# Nanobody variants against a DUF3572 family protein

The starting design is a 125-residue nanobody (VHH) that sits against a helical surface of its target, a DUF3572 family protein from Rhodobacterales. All structures and binding outcomes here are computed, not measured.

Target sequence: MKKEIAQEKAIAALVWLSSDDALTGQFLGASGLSVEDMRAAIAKGDHGFLSAVVEFISQDDAWVVEAAGAIGLTPDEFVTLRQVMLGRSATHWT

Starting design: EVQLVESGGGLVQPGGSLRLSCAASGFLSSNAIIAWFRQAPGKEREGVSGIALLIDVTYYADSVKGRFTISSDNAKNTVYLQMNSLRPEDTAVYYCARISPLSFLNIPRAGLDYWGKGTLVTVSS

In silico complex, binder last:
């Protein structure tokens, strides 16, 4: 999966999350971000922010299945998306 | 219950501009996703543009990219479609509606369960 495609899919996952008040609230609470922080990050293409969105969804298998379906991915492709978004940072840590 | 009402249509020459408004009759949730659709005479309704209000993410159909701009004014509970460089093939009745995230990811083919009267846009010399 190319980085540009992964970024598009991560934005799509954020759109899915943002349509659910409970999930949005949980993400904002866990990340410490505000709505304005999210808008600013989207405007500048912040890859680190989008990685946090994908990681948040990945903590719950039901969320992964639902989000993947909403963005045109299989659950396995969503795992690939997560790996691309984490990329060299995750590899560097291990 | 929130009603969405379209306005701003009219007659315009090719190359001209119009701004459509999609006004909510009441409170519109910040998590709403709003899209514009159009239906030309004898054609199926098609999705044109959409906006996820909370995060300000936008979508445009290929036929309107670079010419149309979707935006919102949350204080007025209104979504706008700025249409520039209008062409005769943009002639249609334009509708706005709240849509699901799944529909946002495939706006050109998105179904619309409810549709209002719309606003007529005619592009002709």
């Amino acid at each position: 999966m190319k980085k540009e495609i992964a970024q598009e899919k991560a934005i799509a996952a954020l759109v899915w999350l943002s349509s659910d008040d409970a999930l949005t609230g949980q993400f904002l609470g866990a990340s410490g971000l505000s709505v304005e922080d999210m808008r600013a990050a989207i405007a500048k293409g912040d890859h680190g922010f989008l990685s946090a969105v994908v990681e948040f969804i990945s903590q719950d298998d039901a969320w992964v299945v639902e989000a993947a379906g909403a963005i045109g991915l299989t659950p396995d492709e969503f795992v690939t998306l997560r790996q691309v978004m984490l990329g060299r940072s995750a590899t560097h840590w291990t | 219950e929130v009603q969405l009402v379209e306005s701003g249509g009219g007659l315009v020459q090719p190359g001209g501009s119009l701004r459509l408004s999609c006004a909510a009759s009441g409170f519109l949730s910040s998590n709403a996703i709003i899209a514009w659709f159009r239906q030309a005479p004898g054609k199926e309704r098609e999705g044109v543009s959409g906006i996820a209000l909370l995060i300000d993410v936008t979508y445009y159909a290929d036929s309107v990219k670079g010419r149309f701009t979707i935006s919102s004014d949350n204080a007025k509970n209104t979504v706008y479609l700025q249409m520039n460089s209008l062409r005769p093939e943009d002639t249609a009745v334009y509708y706005c509606a709240r849509i699901s995230p799944l529909s946002f990811l495939n706006i050109p083919r998105a179904g619309l369960d409810y549709w209002g009267k719309g606003t007529l846009v005619t592009v002709s010399s």

Numbering runs sequentially along each chain, not by an antibody scheme. In the binder's CDR1, Asn31 hydrogen-bonds to target Ser19 and Asp21. CDR2 lays aliphatic side chains against target Ile11, Leu14, Val15, Ser18, Val35 and Met38, while its backbone hydrogen-bonds to target Arg39. In CDR3, Pro101, Leu102, Phe104 and Leu105 cover target Ala12, Val15, Trp16, Ser19, Ala70 and Ile71.

Each variant is made from, and compared with, the best design so far, called the template.

## 1. N31K

Is the N31K variant's predicted binding stronger or weaker?

Result: Much weaker, so the template stays. Binder Asn31 rests on target Ser19 and hydrogen-bonds to its backbone and to target Asp21. Lysine might seem a good partner for aspartate, but the variant has no reliable bound structure. The short amide probably fits where a long chain does not.

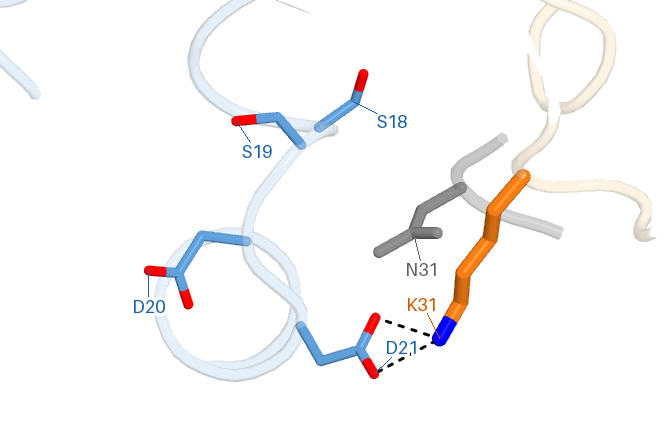
N31K beside target Ser19 and Asp21, with the old side chain gray, the new one orange and target residues blue. Here and below, any dashes link polar atoms that lie close in one sampled model; the discussion ignores those that don't recur across predictions.

## 2. A52Y and F104L

Consider A52Y with F104L. Does the pair raise, lower or preserve predicted binding?

Result: It lowers it sharply, and neither mutation is kept. Binder Ala52 and Phe104 both touch target Val15 in the template; the variant's placement is uncertain. Tyrosine may crowd that valine, or leucine may cover it poorly, but the effects cannot be separated.

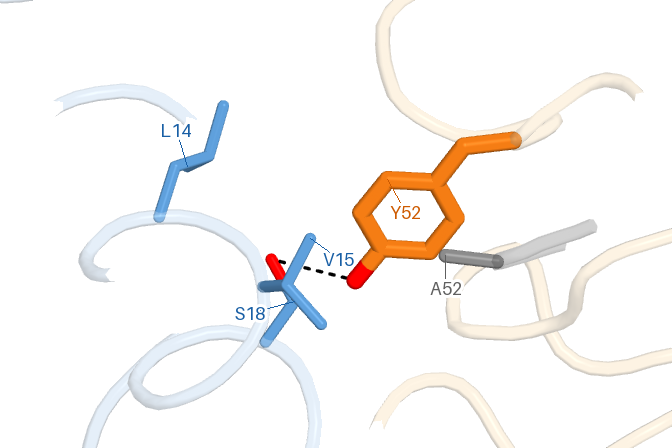
A52Y near target Leu14, Val15 and Ser18.

## 3. L53Y

How does L53Y compare with the template?

Result: It is predicted to underperform badly and is dropped. Binder Leu53 hydrogen-bonds to target Arg39 through its backbone. Tyrosine could do the same, yet no dependable complex emerges, and this contact alone does not explain why.

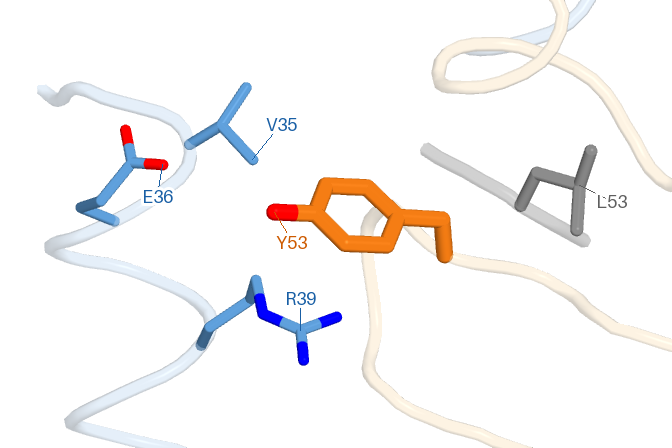
L53Y with target Val35, Glu36 and Arg39.

## 4. L54Y

What is the expected binding outcome of L54Y?

Result: Greatly diminished binding is expected, so leucine stays. Binder Leu54 lies against target Ser18 and Val35, with its backbone bonded to target Arg39. The variant cannot be placed reliably. A longer, rigid ring may not fit here and could pull that backbone out of reach.

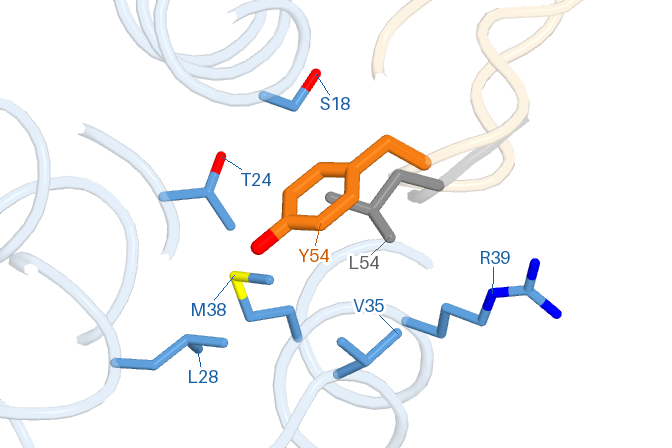
L54Y laid onto the template's pose, among target Ser18, Thr24, Val35 and Arg39.

## 5. A52W and L53Q

Which word fits modelled binding with A52W and L53Q: stronger or weaker?

Result: Weaker, by a wide margin; both are discarded. In the template, binder Ala52 touches target Val15 and the backbone of binder Leu53 bonds to target Arg39. The new contacts are uncertain. Tryptophan is plausibly too large for an alanine's space, though this pair cannot establish that.

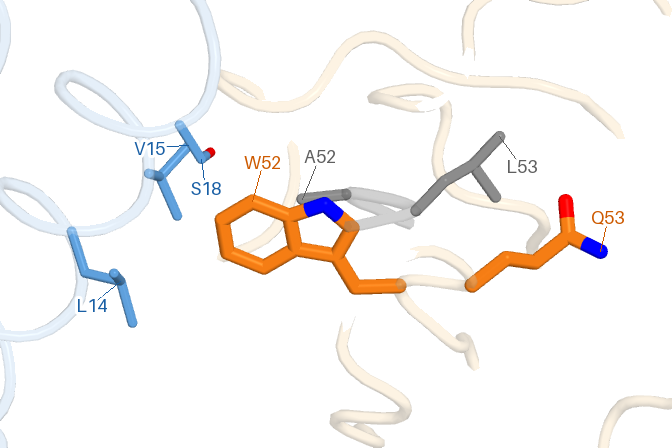
A52W and L53Q, with target Leu14, Val15 and Ser18.

## 6. I55Y

Does I55Y raise, lower or preserve computed binding?

Result: It lowers it greatly, leaving the template unchanged. Binder Ile55 nestles among target Leu14, Val15, Ser18 and Met38, a mostly nonpolar pocket. Tyrosine gives no convincing complex, probably because the pocket cannot accommodate its ring and hydroxyl.

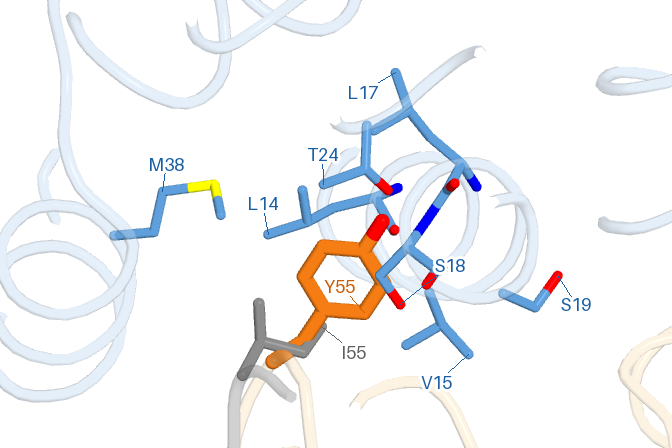
I55Y overlaid on the template's pose, with target Leu14, Val15, Ser18 and Met38.

## 7. L53Q

How does L53Q alone fare against the template?

Result: It is predicted to fall far short and is not kept. Whether the backbone bond from binder position 53 to target Arg39 survives is unclear, as the binding mode is unresolved. Leucine may help shape CDR2 in a way polar glutamine cannot. Variant 5 therefore says little about A52W itself.

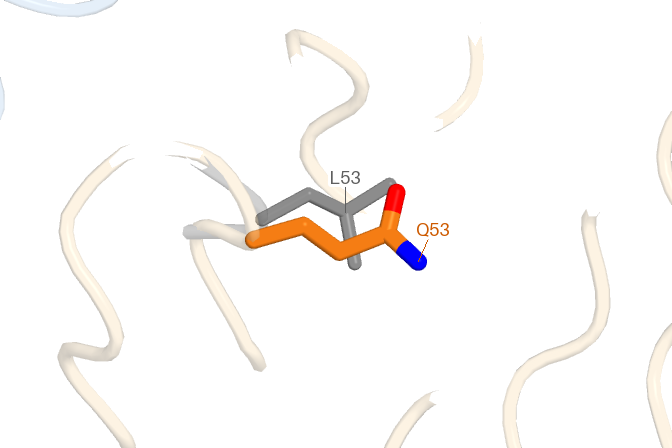
L53Q laid onto the template's pose, with no target residue near enough to draw.

## 8. I55L

What should I55L do to binding?

Result: Predicted binding is much diminished, and the template stands. Binder Ile55 fits against target Leu14, Val15, Ser18 and Met38, whereas its isomer yields no trustworthy arrangement. Leucine is similarly hydrophobic but branches one carbon farther out, which suggests that shape matters here.

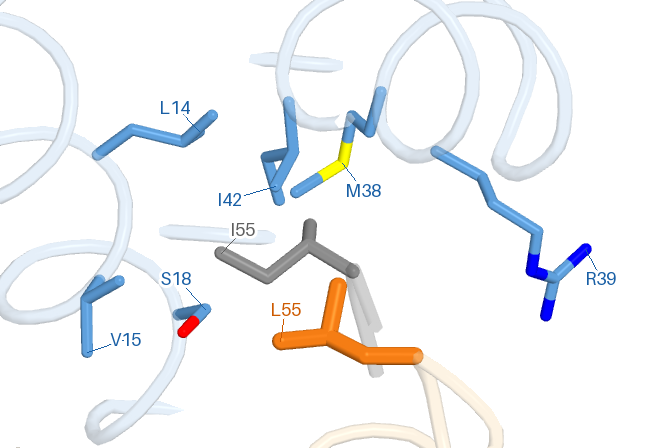
I55L among target Leu14, Val15, Ser18, Met38 and Ile42.

## 9. I55T and F104W

With I55T and F104W together, is predicted binding stronger or weaker?

Result: Far weaker, so the pair is set aside. Binder Ile55 and Phe104 both meet target Val15, but their replacements cannot be located with confidence. Threonine keeps isoleucine's branching while bringing a hydroxyl to a largely nonpolar site. That is a plausible cost, although neither mutation is isolated here.

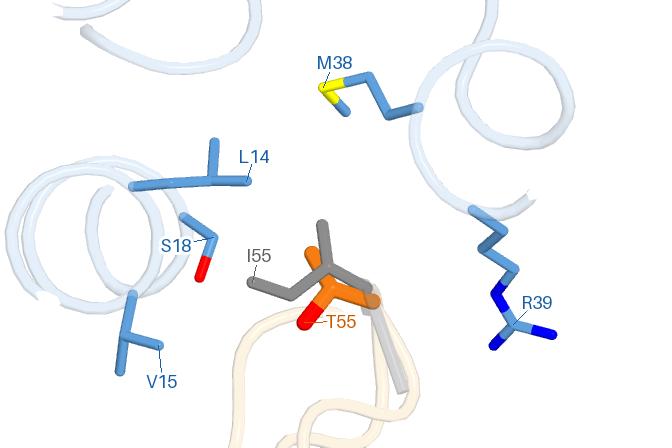
I55T overlaid on the template's pose, near target Leu14, Val15, Ser18 and Met38.

## 10. N31R

Consider N31R. Does it raise, lower or preserve expected binding?

Result: It lowers it, and asparagine stays. The decline is milder than with lysine, but no reliable contacts replace binder Asn31's hydrogen bonds to target Ser19 and Asp21. Positive charge near the aspartate apparently does not make up for the amide's geometry.

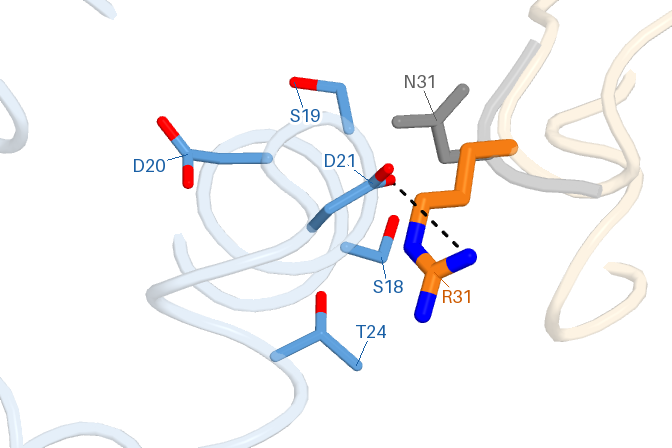
N31R beside target Ser19, Asp20 and Asp21.

## 11. P101L

How does P101L measure up to the template?

Result: It is predicted to do far worse and is rejected. Binder Pro101 sits against target Trp16 and Ser19; with leucine, the complex is poorly defined. Proline probably offers both a compact surface for the tryptophan and a restraint on the CDR3 backbone.

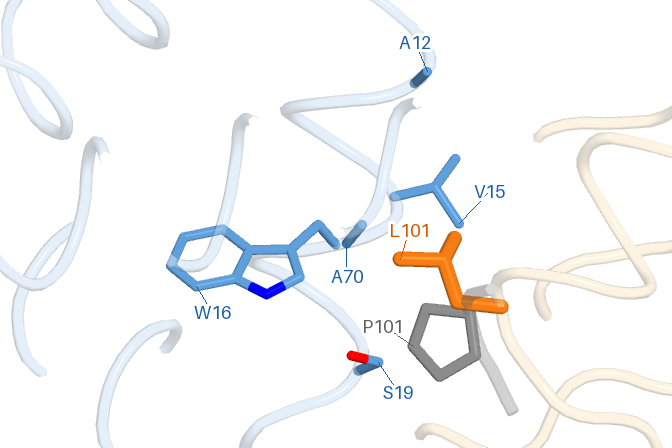
P101L with target Val15, Trp16 and Ser19.

## 12. F104I

What binding outcome is expected from F104I?

Result: Probably diminished binding, so the template is retained. Binder Phe104 covers target Val15, while the isoleucine variant has no clear docking position. A shorter, branched side chain may lack the reach and flat face of an aromatic ring.

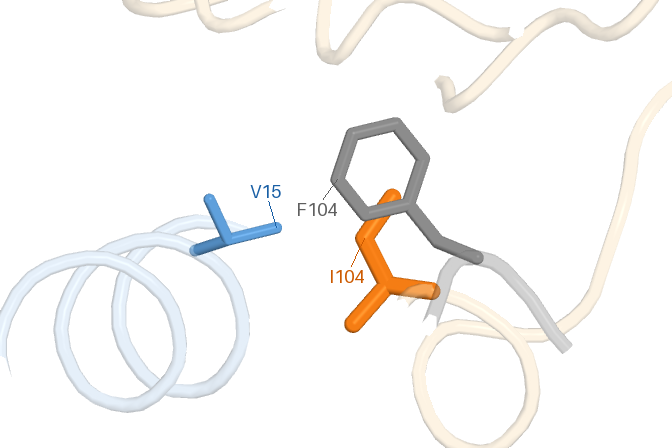
F104I next to target Val15.

## 13. L53H

Is modelled binding stronger or weaker with L53H?

Result: Much weaker, and leucine remains. The backbone bond from binder Leu53 to target Arg39 cannot be confirmed in this uncertain complex. Tyrosine, glutamine and histidine are all more polar than leucine, so an aliphatic side chain may support the loop indirectly.

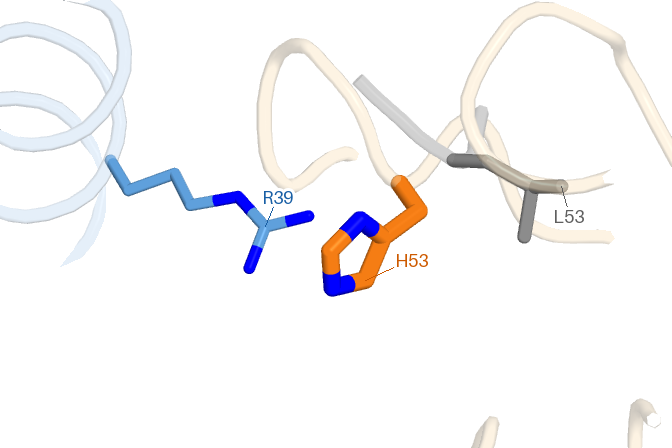
L53H laid onto the template's pose, near target Arg39.

## 14. N31Y

Does N31Y raise, lower or preserve predicted binding?

Result: It lowers it steeply and is not carried forward. Tyrosine removes the binder amide that bonds to target Ser19 and Asp21, and no credible placement results. Like lysine and arginine, it may simply be too long for this polar contact.

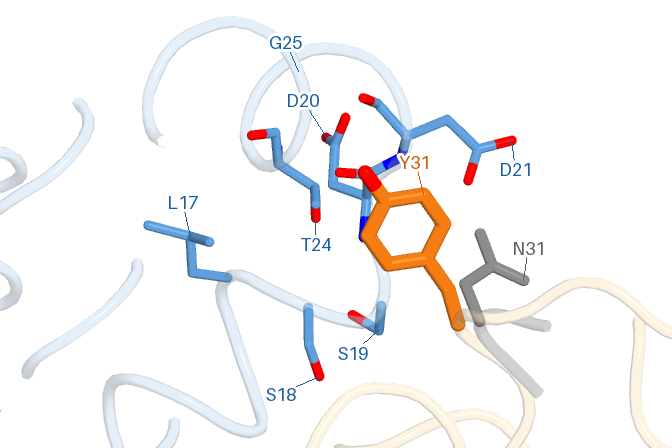
N31Y overlaid on the template's pose, with target Ser19, Asp21 and Thr24.

## 15. L53Y and P101F

How does combining L53Y with P101F compare with the template?

Result: The pair is predicted to underperform heavily, and both are dropped. Binder Leu53 bonds to target Arg39, and binder Pro101 touches target Trp16 and Ser19; the new contacts are undetermined. L53Y is already costly alone, so phenylalanine's share is unknown.

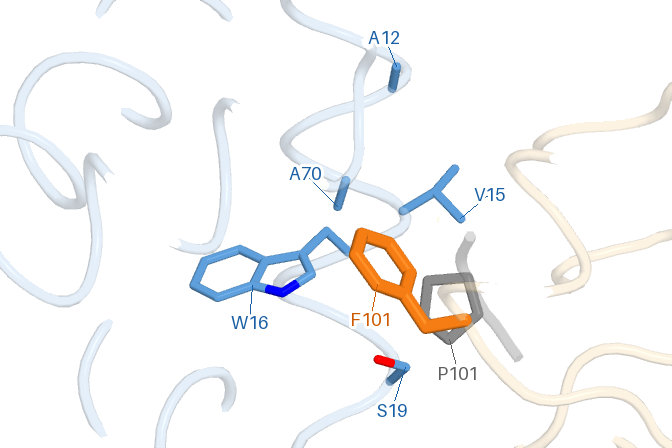
P101F laid onto the template's pose, beside target Val15, Trp16 and Ser19.

## 16. L102G

What is the expected effect of L102G on binding?

Result: Greatly improved binding is predicted, and this variant becomes the template. Binder Leu102 presses on target Ala70, whereas glycine only grazes it. Reduced contact does not itself explain the gain. Removing bulk may relieve crowding or let CDR3 settle more comfortably.

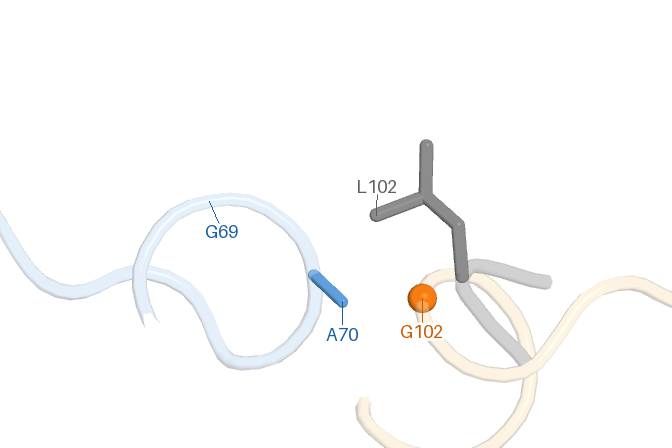
L102G near target Gly69 and Ala70.

## 17. I55V and G102S

Do I55V and G102S make computed binding stronger or weaker?

Result: Stronger, and both enter the template. Beforehand, binder Ile55 touches target Leu14, Val15, Ser18 and Ile42; valine touches target Leu14, Ser18 and Met38. Binder Ser102 restores packing against target Ala70, and binder Ile33 gains contact with target Val15.

Valine is both nonpolar and branched at the beta carbon, a combination that tyrosine, leucine and threonine lack. Serine may reach the target without leucine's bulk. Either mutation, or both, could account for the gain.

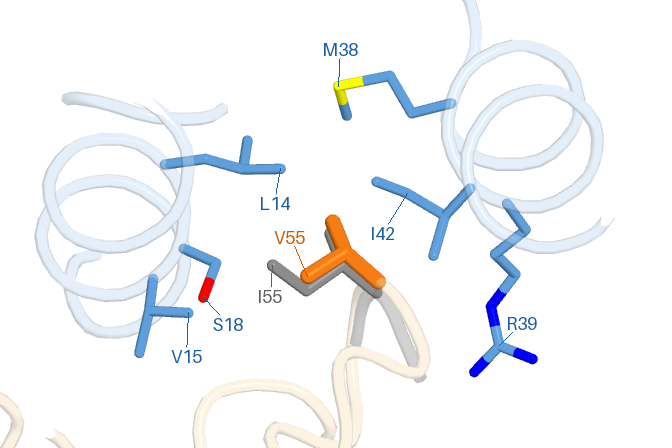
I55V among target Leu14, Val15, Ser18, Met38 and Ile42.

## 18. L53Y

Consider L53Y on the current template. Does it raise, lower or preserve predicted binding?

Result: It lowers it greatly, so leucine is kept. This time the complex is defined, and binder Tyr53 retains leucine's backbone hydrogen bond to target Arg39. The contacts leave the loss unexplained; an effect within the binder's own loops is possible.

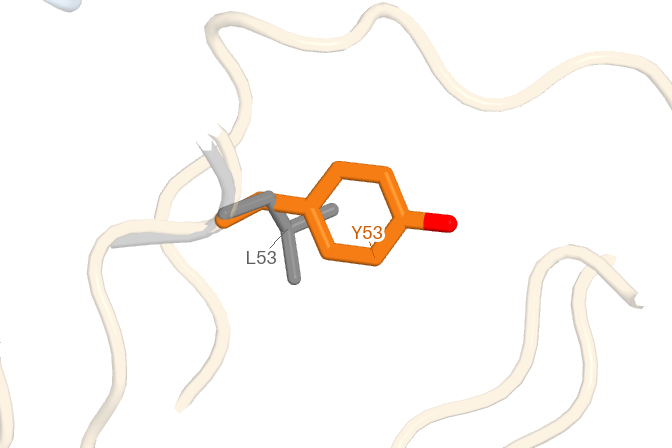
L53Y, with no target residue close enough to show.

## 19. F104W

How does F104W alone compare with the template?

Result: It is predicted to outperform the template and replaces it. Binder Phe104 touches target Val15, and tryptophan extends that coverage to target Ala12. Binder Leu105 gains contact with target Glu8 and Lys9, while binder Val57 loses target Ile11. The broader ring probably suits this helix face. That points toward I55T as the problem in variant 9, although the templates differ.

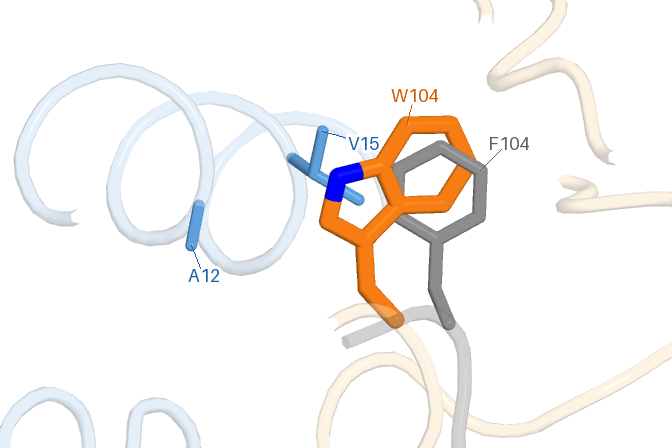
F104W against target Ala12 and Val15.

## The final design

The best design carries I55V, L102S (by way of glycine) and F104W. Its predicted binding is far better than the starting design's, and its interface is modelled with confidence.

Final sequence: EVQLVESGGGLVQPGGSLRLSCAASGFLSSNAIIAWFRQAPGKEREGVSGIALLVDVTYYADSVKGRFTISSDNAKNTVYLQMNSLRPEDTAVYYCARISPSSWLNIPRAGLDYWGKGTLVTVSS

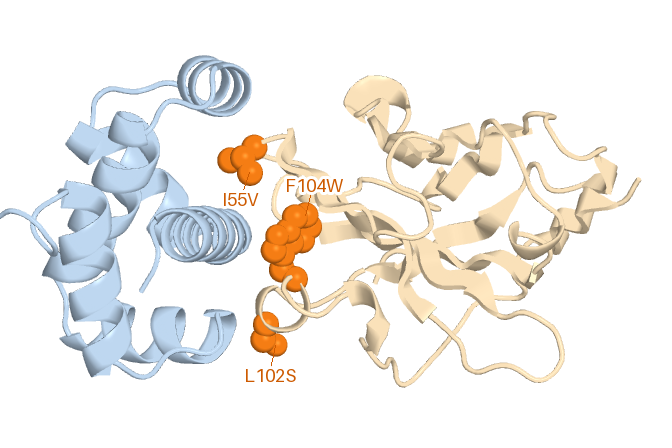
The whole final complex, with the target pale blue, the binder pale orange and side chains that differ from the start as orange spheres.

## What this target wants from a binder

The predictions favor closely fitted, mostly nonpolar coverage around target Val15, supplied by binder Ile33, Ala52, Val57 and Trp104. At the polar edge, they favor the short amide of binder Asn31 against target Ser19 and Asp21.

In CDR2, they favor leucines at 53 and 54, whose backbones bond to target Arg39, and a nonpolar, beta-branched residue at 55 facing target Leu14, Ser18, Met38 and Ile42. In CDR3, they favor proline at 101 against target Trp16, a small residue at 102 beside target Ala70, and a broad aromatic at 104 over target Ala12 and Val15. Binder Leu105, never varied, extends the interface to target Glu8, Lys9 and Ile71.

The predictions disfavor long side chains at binder position 31, more polar replacements at 53, tyrosine at 54 or 55, leucine at 55, 101 or 102, and isoleucine at 104. Large aromatics at 52 and threonine at 55 are also suspect, but appear only alongside other mutations.